# Mutating an antibody Fv against the kringle domain of Factor VII-activating protease

This site on the kringle domain of human Factor VII-activating protease sets acidic loops beside aromatic and aliphatic side chains. A binder has to cover the greasy surface without stranding carboxylates away from water or a polar partner.

Target sequence: DCYVGDGYSYRGKMNRTVNQHACLYWNSHLLLQENYNMFMEDAETHGIGEHNFCRNPDADEKPWCFIKVTNDKVKWEYCDVSAC

Starting Fv: VH: QVQLVQSGAEVKKPGASVKVSCKASGYTFTDYVIHWVRQAPGQGLEWMGRINAKDGFKKYAPRLQDRVTMTRDTSTSTVYMELSSLRSEDTAVYYCARPDSDDGTIAYWGQGTTVTVSS VL: DVVMTQSPLSLPVTLGQPASISCKSSQSLDGFRARGSLNWFQQRPGQSPRRLIYEISNLDSGVPDRFSGSGSGTDFTLKISRVEAEDVGVYYCMQKFNNPYTFGQGTRLEIK

Modelled complex:
Amino acid sequence: DCYVGDGYSYRGKMNRTVNQHACLYWNSHLLLQENYNMFMEDAETHGIGEHNFCRNPDADEKPWCFIKVTNDKVKWEYCDVSAC
Amino acid sequence: QVQLVQSGAEVKKPGASVKVSCKASGYTFTDYVIHWVRQAPGQGLEWMGRINAKDGFKKYAPRLQDRVTMTRDTSTSTVYMELSSLRSEDTAVYYCARPDSDDGTIAYWGQGTTVTVSS
Amino acid sequence: DVVMTQSPLSLPVTLGQPASISCKSSQSLDGFRARGSLNWFQQRPGQSPRRLIYEISNLDSGVPDRFSGSGSGTDFTLKISRVEAEDVGVYYCMQKFNNPYTFGQGTRLEIK
């Protein structure tokens, strides 16, 4: 699967990073302190919901997701999805 | 290793255009965006925009979007930045730069291209 | 635009002494996503910029460990524990959180 432009409009089901880490679900309690989670204003407009699919709500260079590092630590990475 | 080699210095009159090239080597050209950043004499850095080398998608800084055009040629692994309707305040060193693979931070810089706009 | 404000703009330092450069953002960079957007660059006289620190505190390859970065929220700091002659140059913080990406004004480090 692939994304057009910078992937702001990407609504596919890729859920792994370029380093093959699994994406966290956008409703994970680990993301409550983040600006991007299922509970943010206009989440649905940005393709964010009850799933762990890669998205690009802030129009970065390509779709990304959060990953779990430890039980208390979260990181983000770019996803294993290519431009069309 | 990663190298970005830019075209030579240019002297232009106000109202003209300039096109700067940036030839990439040492990595898979289509895997990364290329950023353009400029620096006026004695001034700080200004981000101009980026281009995705694979499909040519561009994002420009809003201040420059009406005058800047970025393109690439995958067969030569080269990106281009063209700035039109030049003004004296466009006199600057123009840099191309490539981000890191993981987090998109700008990591590798070209040597810079001096563009002088004078009447 | 996110405005990045550095202080001081001019920093004369005696060789071997510490140096500290402040960078303040007009928007908070809290949250794991935004924290990765804060980077530091060094530009030696007559040279292209060079990445020093990415993601607030990670030293780039080949950067001496006398450099360190820290901060959160709107307040970030680059420190040099012992300034050496080769550290002369201009230091920039940068955010890539929002379009357009923006740099601080730069801090000119000089040996006095």

All structures and outcomes here come from computation, and none from an experiment. Numbering is sequential along each chain. Binder residues are marked heavy or light, and all others belong to the target. Each mutant is compared with the parent sequence, the best design so far, and its mutations carry forward only where stated.

## Heavy N52F + heavy D55V + light F32W + light K96Y

Heavy Asn52 and heavy Asp55 graze the target's termini, light Phe32 rests on Glu34, Phe66 and Val74, and light Lys96 pairs with Asp60. What happens when all four change?

Predicted affinity falls sharply, and the model finds no reliable pose. Losing the salt bridge may contribute, but no single mutation can be blamed.

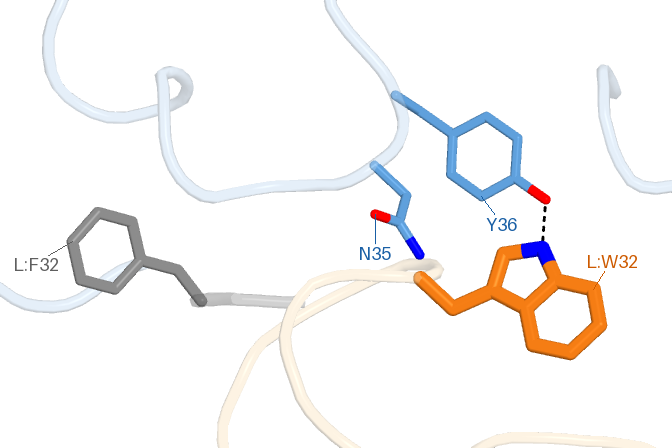
Light F32W near Asn35 and Tyr36, with the old binder overlaid on the new pose, the old side chain gray, the new one orange and target residues blue. The close-ups each come from a single predicted structure, whose polar contacts are dashed; a bond that most other predictions lack is treated as absent in the text.

## Heavy S101I

Heavy Ser101 in CDR-H3 just reaches Tyr78. How does isoleucine fare?

Predicted affinity rises greatly, and the mutation is kept. The isoleucine packs against Val18, while heavy Asp102 gains a hydrogen bond to Asn19. The branched side chain probably buries nonpolar surface that serine leaves exposed.

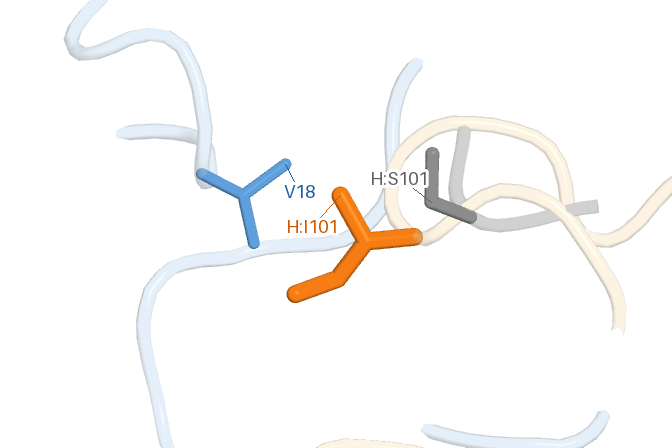
Heavy S101I beside Val18.

## Heavy F57E

Heavy Phe57 in CDR-H2 lies against Gly5 and Asp6. What does glutamate do here?

The mutant is far less likely to bind, by the model, and has no dependable pose. The likely cause is trading a flat packing surface for a negative charge beside Asp6.

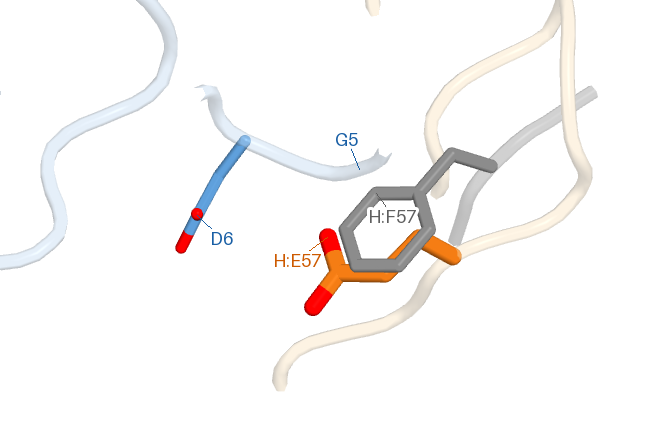
Heavy F57E beside Gly5 and Asp6.

## Light R33K

Light Arg33 in CDR-L1 forms salt bridges with Asp58 and Asp60 amid Tyr36, Trp64, Phe66 and Trp76. How does lysine compare?

It is expected to enhance affinity and joins the parent sequence. Lysine keeps the salt bridges and the aromatic contacts other than Tyr36. An acidic, aromatic pocket suits a cation, but the contacts do not explain lysine's advantage.

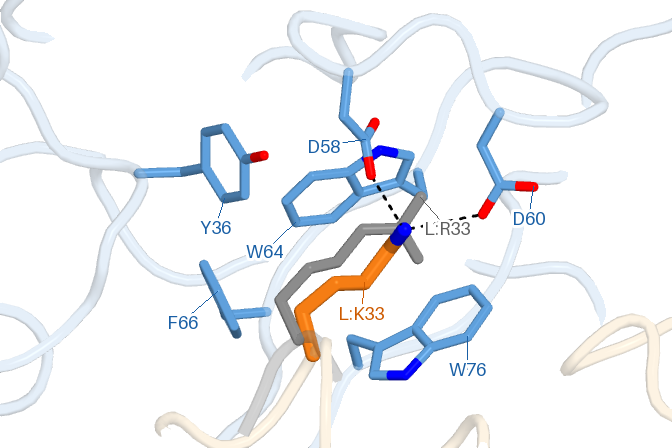
Light R33K among Asp58, Asp60, Trp64 and Trp76.

## Heavy R50N + heavy K54D + heavy D102V + light K33N

Heavy Arg50 touches Glu61, heavy Lys54 hydrogen-bonds to the Ala83 backbone, heavy Asp102 bonds to Asn19, and light Lys33 fills the pocket. What follows from replacing them together?

Predicted affinity falls steeply, with no trustworthy pose. Stripping positive charge from a binder that faces acidic loops is a plausible cause, though the effects cannot be separated.

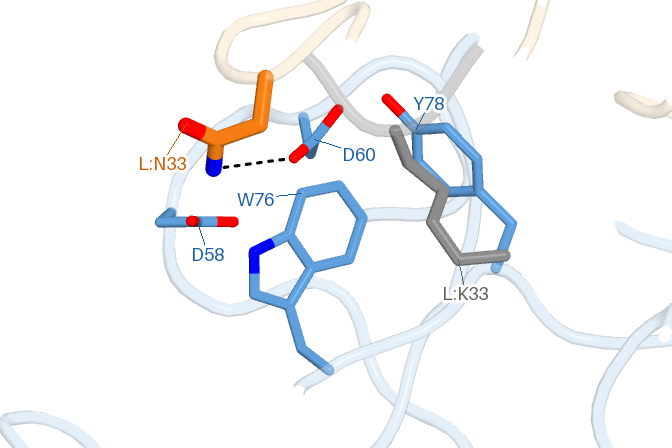
Light K33N near Asp58, Asp60 and Trp76, with the old binder overlaid on the new pose.

## Light F32I

Light Phe32 now touches Val74, and its backbone bonds to Glu34. What if isoleucine replaces the ring?

Predicted affinity rises slightly, and the mutation carries forward. Isoleucine keeps those contacts and adds packing against Glu34 and Lys75, suggesting a closer fit along this strand.

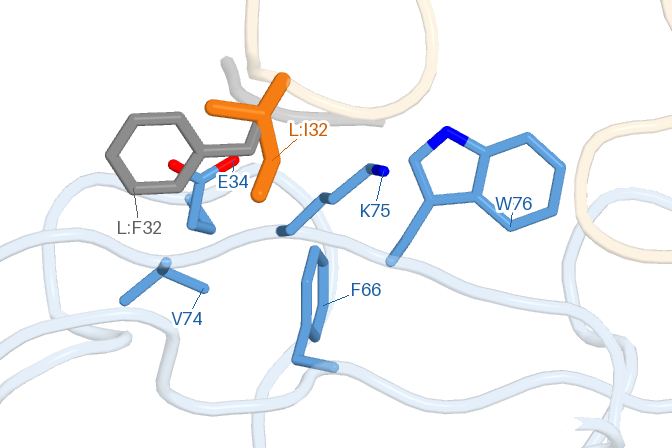
Light F32I beside Glu34, Val74 and Lys75.

## Light N98Q

Light Asn98 in CDR-L3 makes no lasting target contact. What does a longer amide do?

Predicted affinity is about the same, and the parent sequence stands. Glutamine also finds no steady partner, which probably explains the indifference.

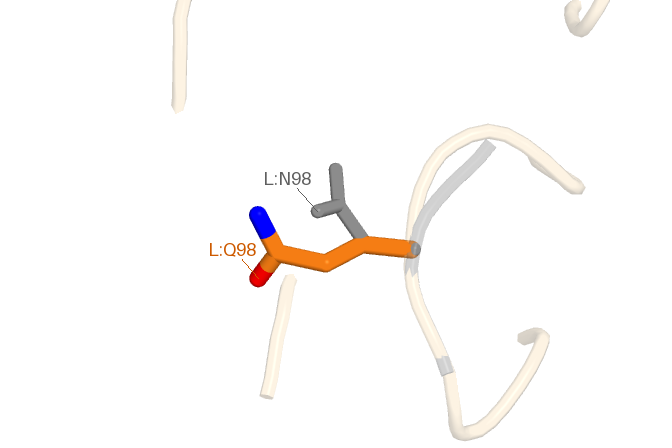
Light N98Q, with no target residue near enough to draw.

## Heavy V33F

Heavy Val33 in CDR-H1 only brushes Glu61. How does phenylalanine fare?

It is expected to reduce affinity greatly. The ring packs against Asp6 and Glu61, Asp6 switches its salt bridge from heavy Lys59 to heavy Arg50, and heavy Asn52 releases Tyr3. In this background, the bulk may unsettle the neighboring polar network.

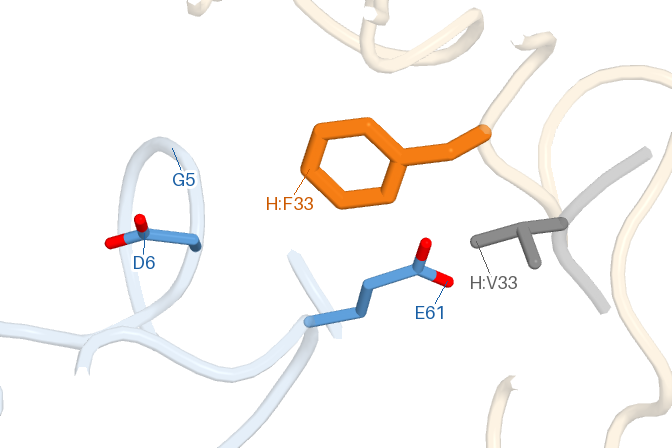
Heavy V33F beside Gly5, Asp6 and Glu61.

## Light G31T

Light Gly31 in CDR-L1 skims Glu34 and Asn35. What does threonine change?

Predicted affinity falls slightly. Threonine rests on Asn35, but distant contacts disappear, including the salt bridge from heavy Lys59 to Asp6. Those losses may outweigh the local gain.

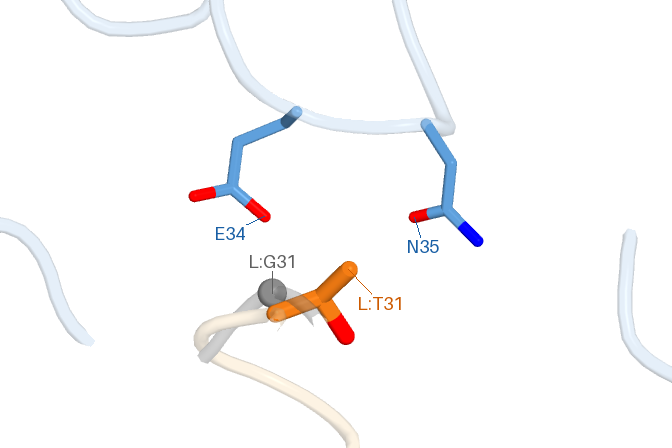
Light G31T beside Glu34 and Asn35.

## Light K96R

Light Lys96 in CDR-L3 pairs with Asp60 and hydrogen-bonds to Tyr78. How does arginine compare?

Predicted affinity hardly moves, so lysine stays. Arginine keeps those contacts and also pairs with Glu61, while heavy Lys54 loses its bond to Ala83. Either cation seems to serve.

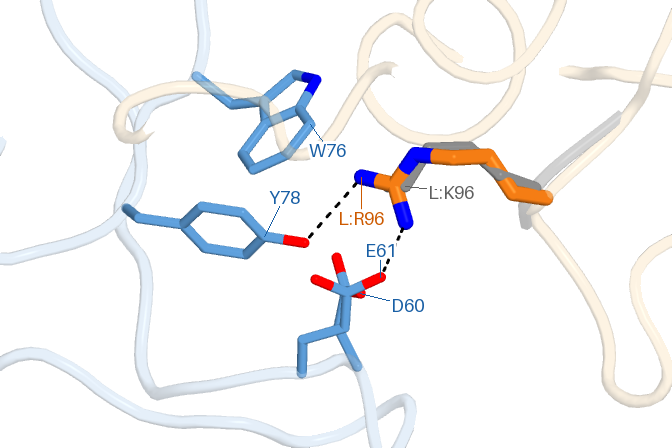
Light K96R near Asp60, Glu61 and Tyr78.

## Light K33R

Light Lys33 pairs with Asp58 and Asp60 beside Trp64 and Trp76. What if arginine returns, now next to light Ile32?

The mutant is about as likely to bind, by the model, and is not adopted. Arginine adds contact with Tyr36 and Phe66, while light Asp30 loses its backbone bond to Asn35. Lysine's earlier advantage apparently depends on context.

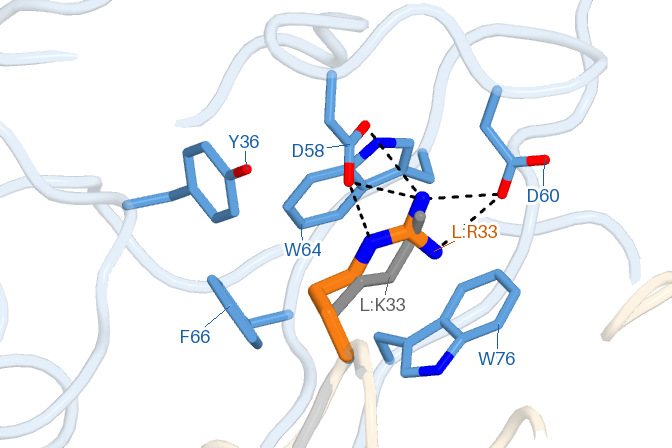
Light K33R among Tyr36, Asp58, Asp60 and Phe66.

## Heavy V33F + heavy P99I + light K33R + light N98Q

Heavy Val33 and, in CDR-H3, heavy Pro99 scarcely reach Glu61. Light Lys33 occupies the pocket, and light Asn98 has no steady partner. How does this combination behave?

Predicted affinity rises, and all four mutations enter the parent sequence. Heavy Phe33 packs against Asp6 and Glu61, and heavy Ile99 against Glu61 and Tyr78. Light Arg33 keeps the salt bridges and adds Tyr36, while light Gln98 remains free.

Heavy V33F alone is strongly unfavorable, yet here heavy Lys59 retains Asp6. Replacing the rigid proline may help accommodate the ring, but heavy P99I is not tested alone and cannot take the credit.

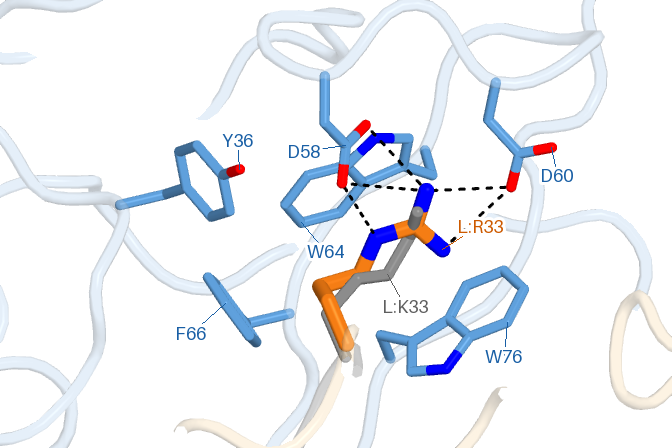
Light K33R among Tyr36, Asp58, Asp60 and Trp76.

## Heavy F33K + heavy I101Q + light I32M + light R33F

Heavy Phe33 covers Asp6 and Glu61, heavy Ile101 touches Val18, Lys62 and Tyr78, light Ile32 lies along Val74 to Trp76, and light Arg33 fills the pocket. What do these replacements bring?

Predicted affinity falls sharply, and the pose shifts. Heavy Lys33 still meets Asp6 and Glu61, but heavy Gln101 only grazes Tyr78, light Met32 loses steady contact, and light Phe33 sits outside the pocket on Gln33, Glu34 and Asn35. Lost packing and lost charge pairing may both contribute.

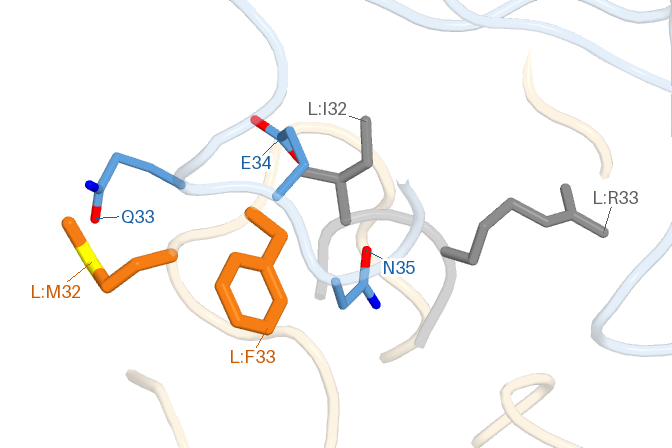
Light R33F + light I32M near Gln33, Glu34 and Asn35, with the old binder overlaid on the new pose.

## Light G31F

Light Gly31 makes only glancing contact with Glu34 and Asn35. What does a ring do here?

Predicted affinity is essentially unchanged, and glycine stays. Phenylalanine packs against both residues, but as with threonine, heavy Lys59 loses Asp6. Gains and losses may cancel.

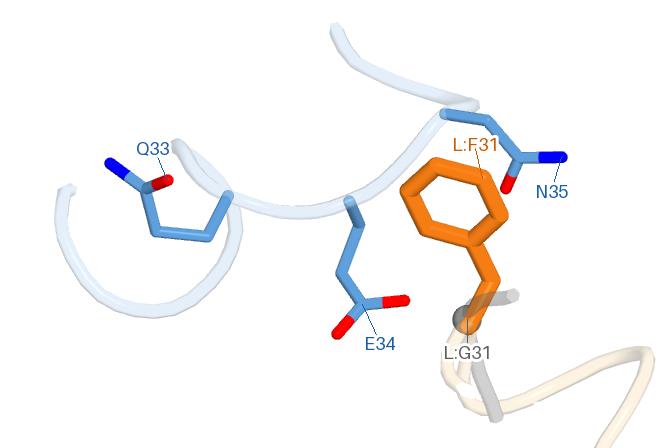
Light G31F beside Gln33, Glu34 and Asn35.

## Heavy K54H + heavy F57Y + light I32L + light R35F

Heavy Lys54 meets Ala83 and Cys84, heavy Phe57 covers Gly5 and Asp6, light Ile32 lies along Val74 to Trp76, and light Arg35 has no lasting contact. How does this set fare?

It is expected to reduce affinity slightly. Heavy His54 adds a bond to the Cys84 backbone, heavy Tyr57 packs as before, light Leu32 loses Trp76, and light Phe35 remains unengaged. The contacts point to no clear cause.

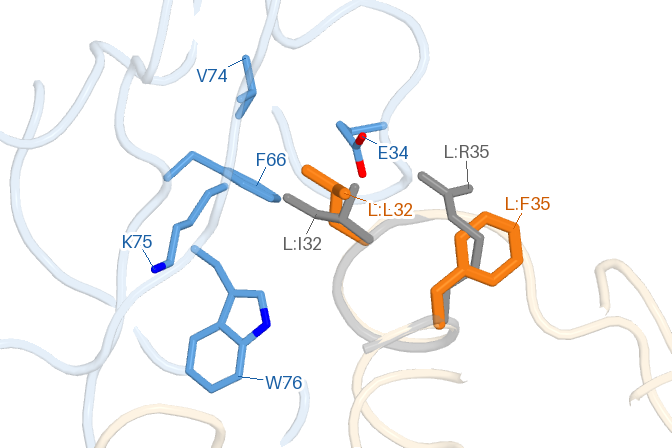
Light I32L + light R35F with Glu34, Val74 and Trp76.

## Heavy F33Y

Heavy Phe33 rests against Asp6 and Glu61. What does adding a hydroxyl do?

Predicted affinity falls, although tyrosine keeps the packing and hydrogen-bonds to the backbone of Gly5 and Asp6. Those bonds may not repay the cost of taking the hydroxyl out of water.

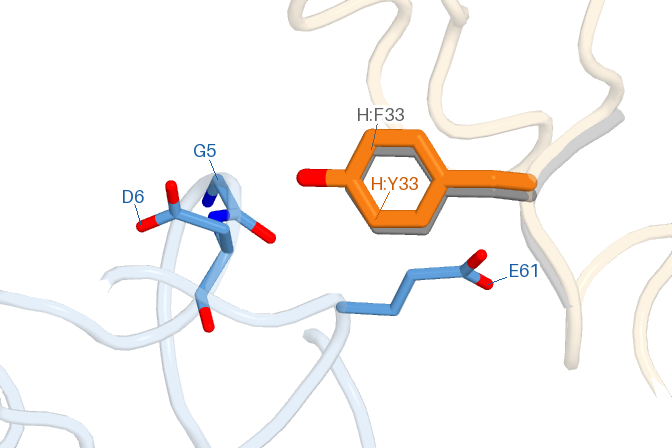
Heavy F33Y beside Gly5, Asp6 and Glu61.

## Heavy D55Y

Heavy Asp55 in CDR-H2 hydrogen-bonds to the Gly5 backbone. How does tyrosine compare?

The mutant is less likely to bind, by the model. Tyrosine gives up Gly5 to pack against Cys84 and bond to its backbone. The short aspartate may seat this loop better.

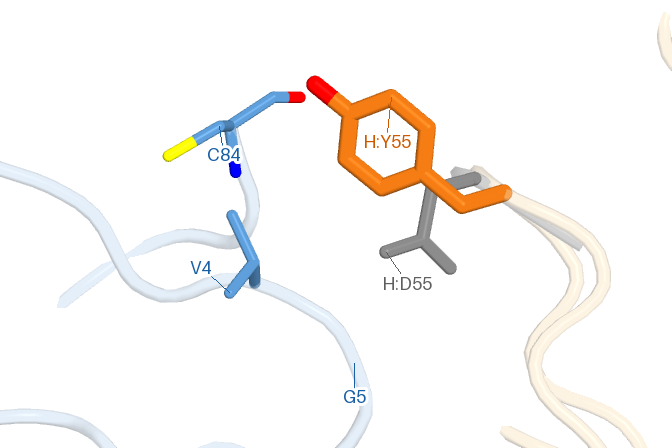
Heavy D55Y near Val4, Gly5 and Cys84.

## Light I32W

Light Ile32 touches Glu34, Phe66, Val74, Lys75 and Trp76. What happens with tryptophan?

Predicted affinity stays about level, and isoleucine remains. The indole lies on Asn35 and Tyr36 instead, and the light Gly31 backbone bonds to Asn35. The loop seems to find a comparable alternative arrangement.

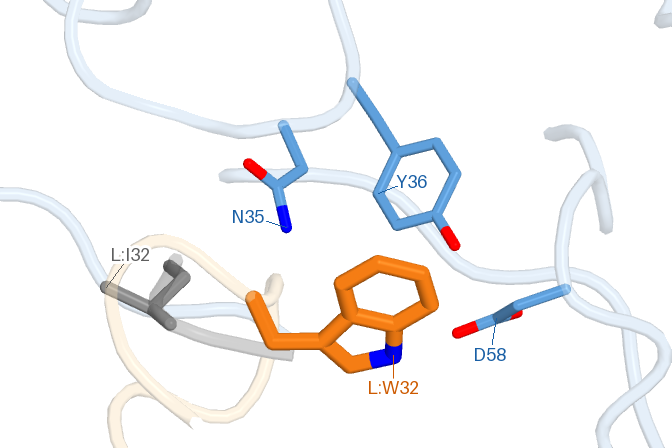
Light I32W near Asn35, Tyr36 and Asp58, with the old binder overlaid on the new pose.

## Light R33S

Light Arg33 pairs with Asp58 and Asp60 amid Tyr36, Trp64 and Trp76. What does serine do in its place?

The mutant is about as likely to bind, by the model, and the parent sequence stands. Serine gives up the pocket and hydrogen-bonds to Glu34. The contacts do not explain why so large a loss costs so little.

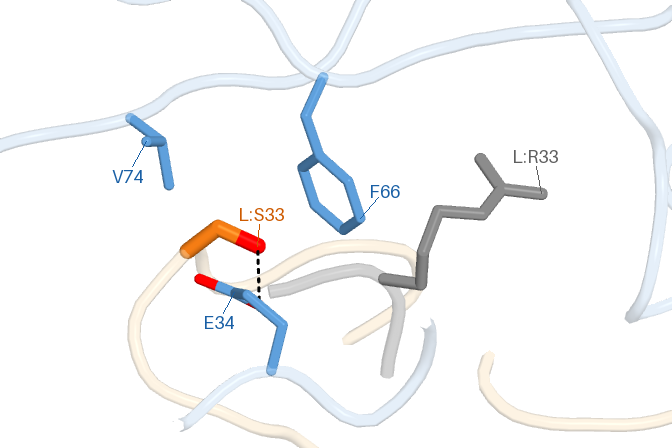
Light R33S near Glu34, Phe66 and Val74, with the old binder overlaid on the new pose.

## The resulting design

The best design carries heavy V33F + heavy P99I + heavy S101I + light F32I + light N98Q, with light Arg33 restored. Its predicted affinity is far above that of the start, and its interface is modelled with confidence.

Final Fv: VH: QVQLVQSGAEVKKPGASVKVSCKASGYTFTDYFIHWVRQAPGQGLEWMGRINAKDGFKKYAPRLQDRVTMTRDTSTSTVYMELSSLRSEDTAVYYCARIDIDDGTIAYWGQGTTVTVSS VL: DVVMTQSPLSLPVTLGQPASISCKSSQSLDGIRARGSLNWFQQRPGQSPRRLIYEISNLDSGVPDRFSGSGSGTDFTLKISRVEAEDVGVYYCMQKFQNPYTFGQGTRLEIK

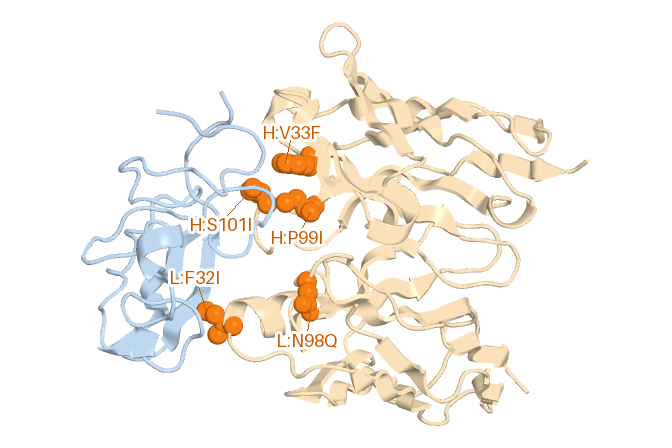
The final complex, with the target pale blue, the binder pale orange and side chains that differ from the start as orange spheres.

## What this target wants from a binder

The predictions most clearly favor a branched hydrophobic side chain at heavy 101, against Val18. They also favor heavy Phe33 and heavy Ile99 around Glu61, but only as part of a combination. In CDR-H2, they prefer a ring at heavy 57 over Gly5 and Asp6, and aspartate rather than tyrosine at heavy 55.

On the light chain, isoleucine at position 32 has a slight predicted edge over phenylalanine, and tryptophan is tolerated. Lysine or arginine at light 96 complements Asp60. Either also fits the acidic, aromatic pocket from light 33, although serine does about as well in the final background.

The predictions disfavor an acid at heavy 57, tyrosine in place of heavy Phe33, and combinations that remove cations facing the acidic loops while disturbing other contacts. Enlarging light Gly31 offers no predicted benefit, a reminder that added contact alone need not raise modelled affinity.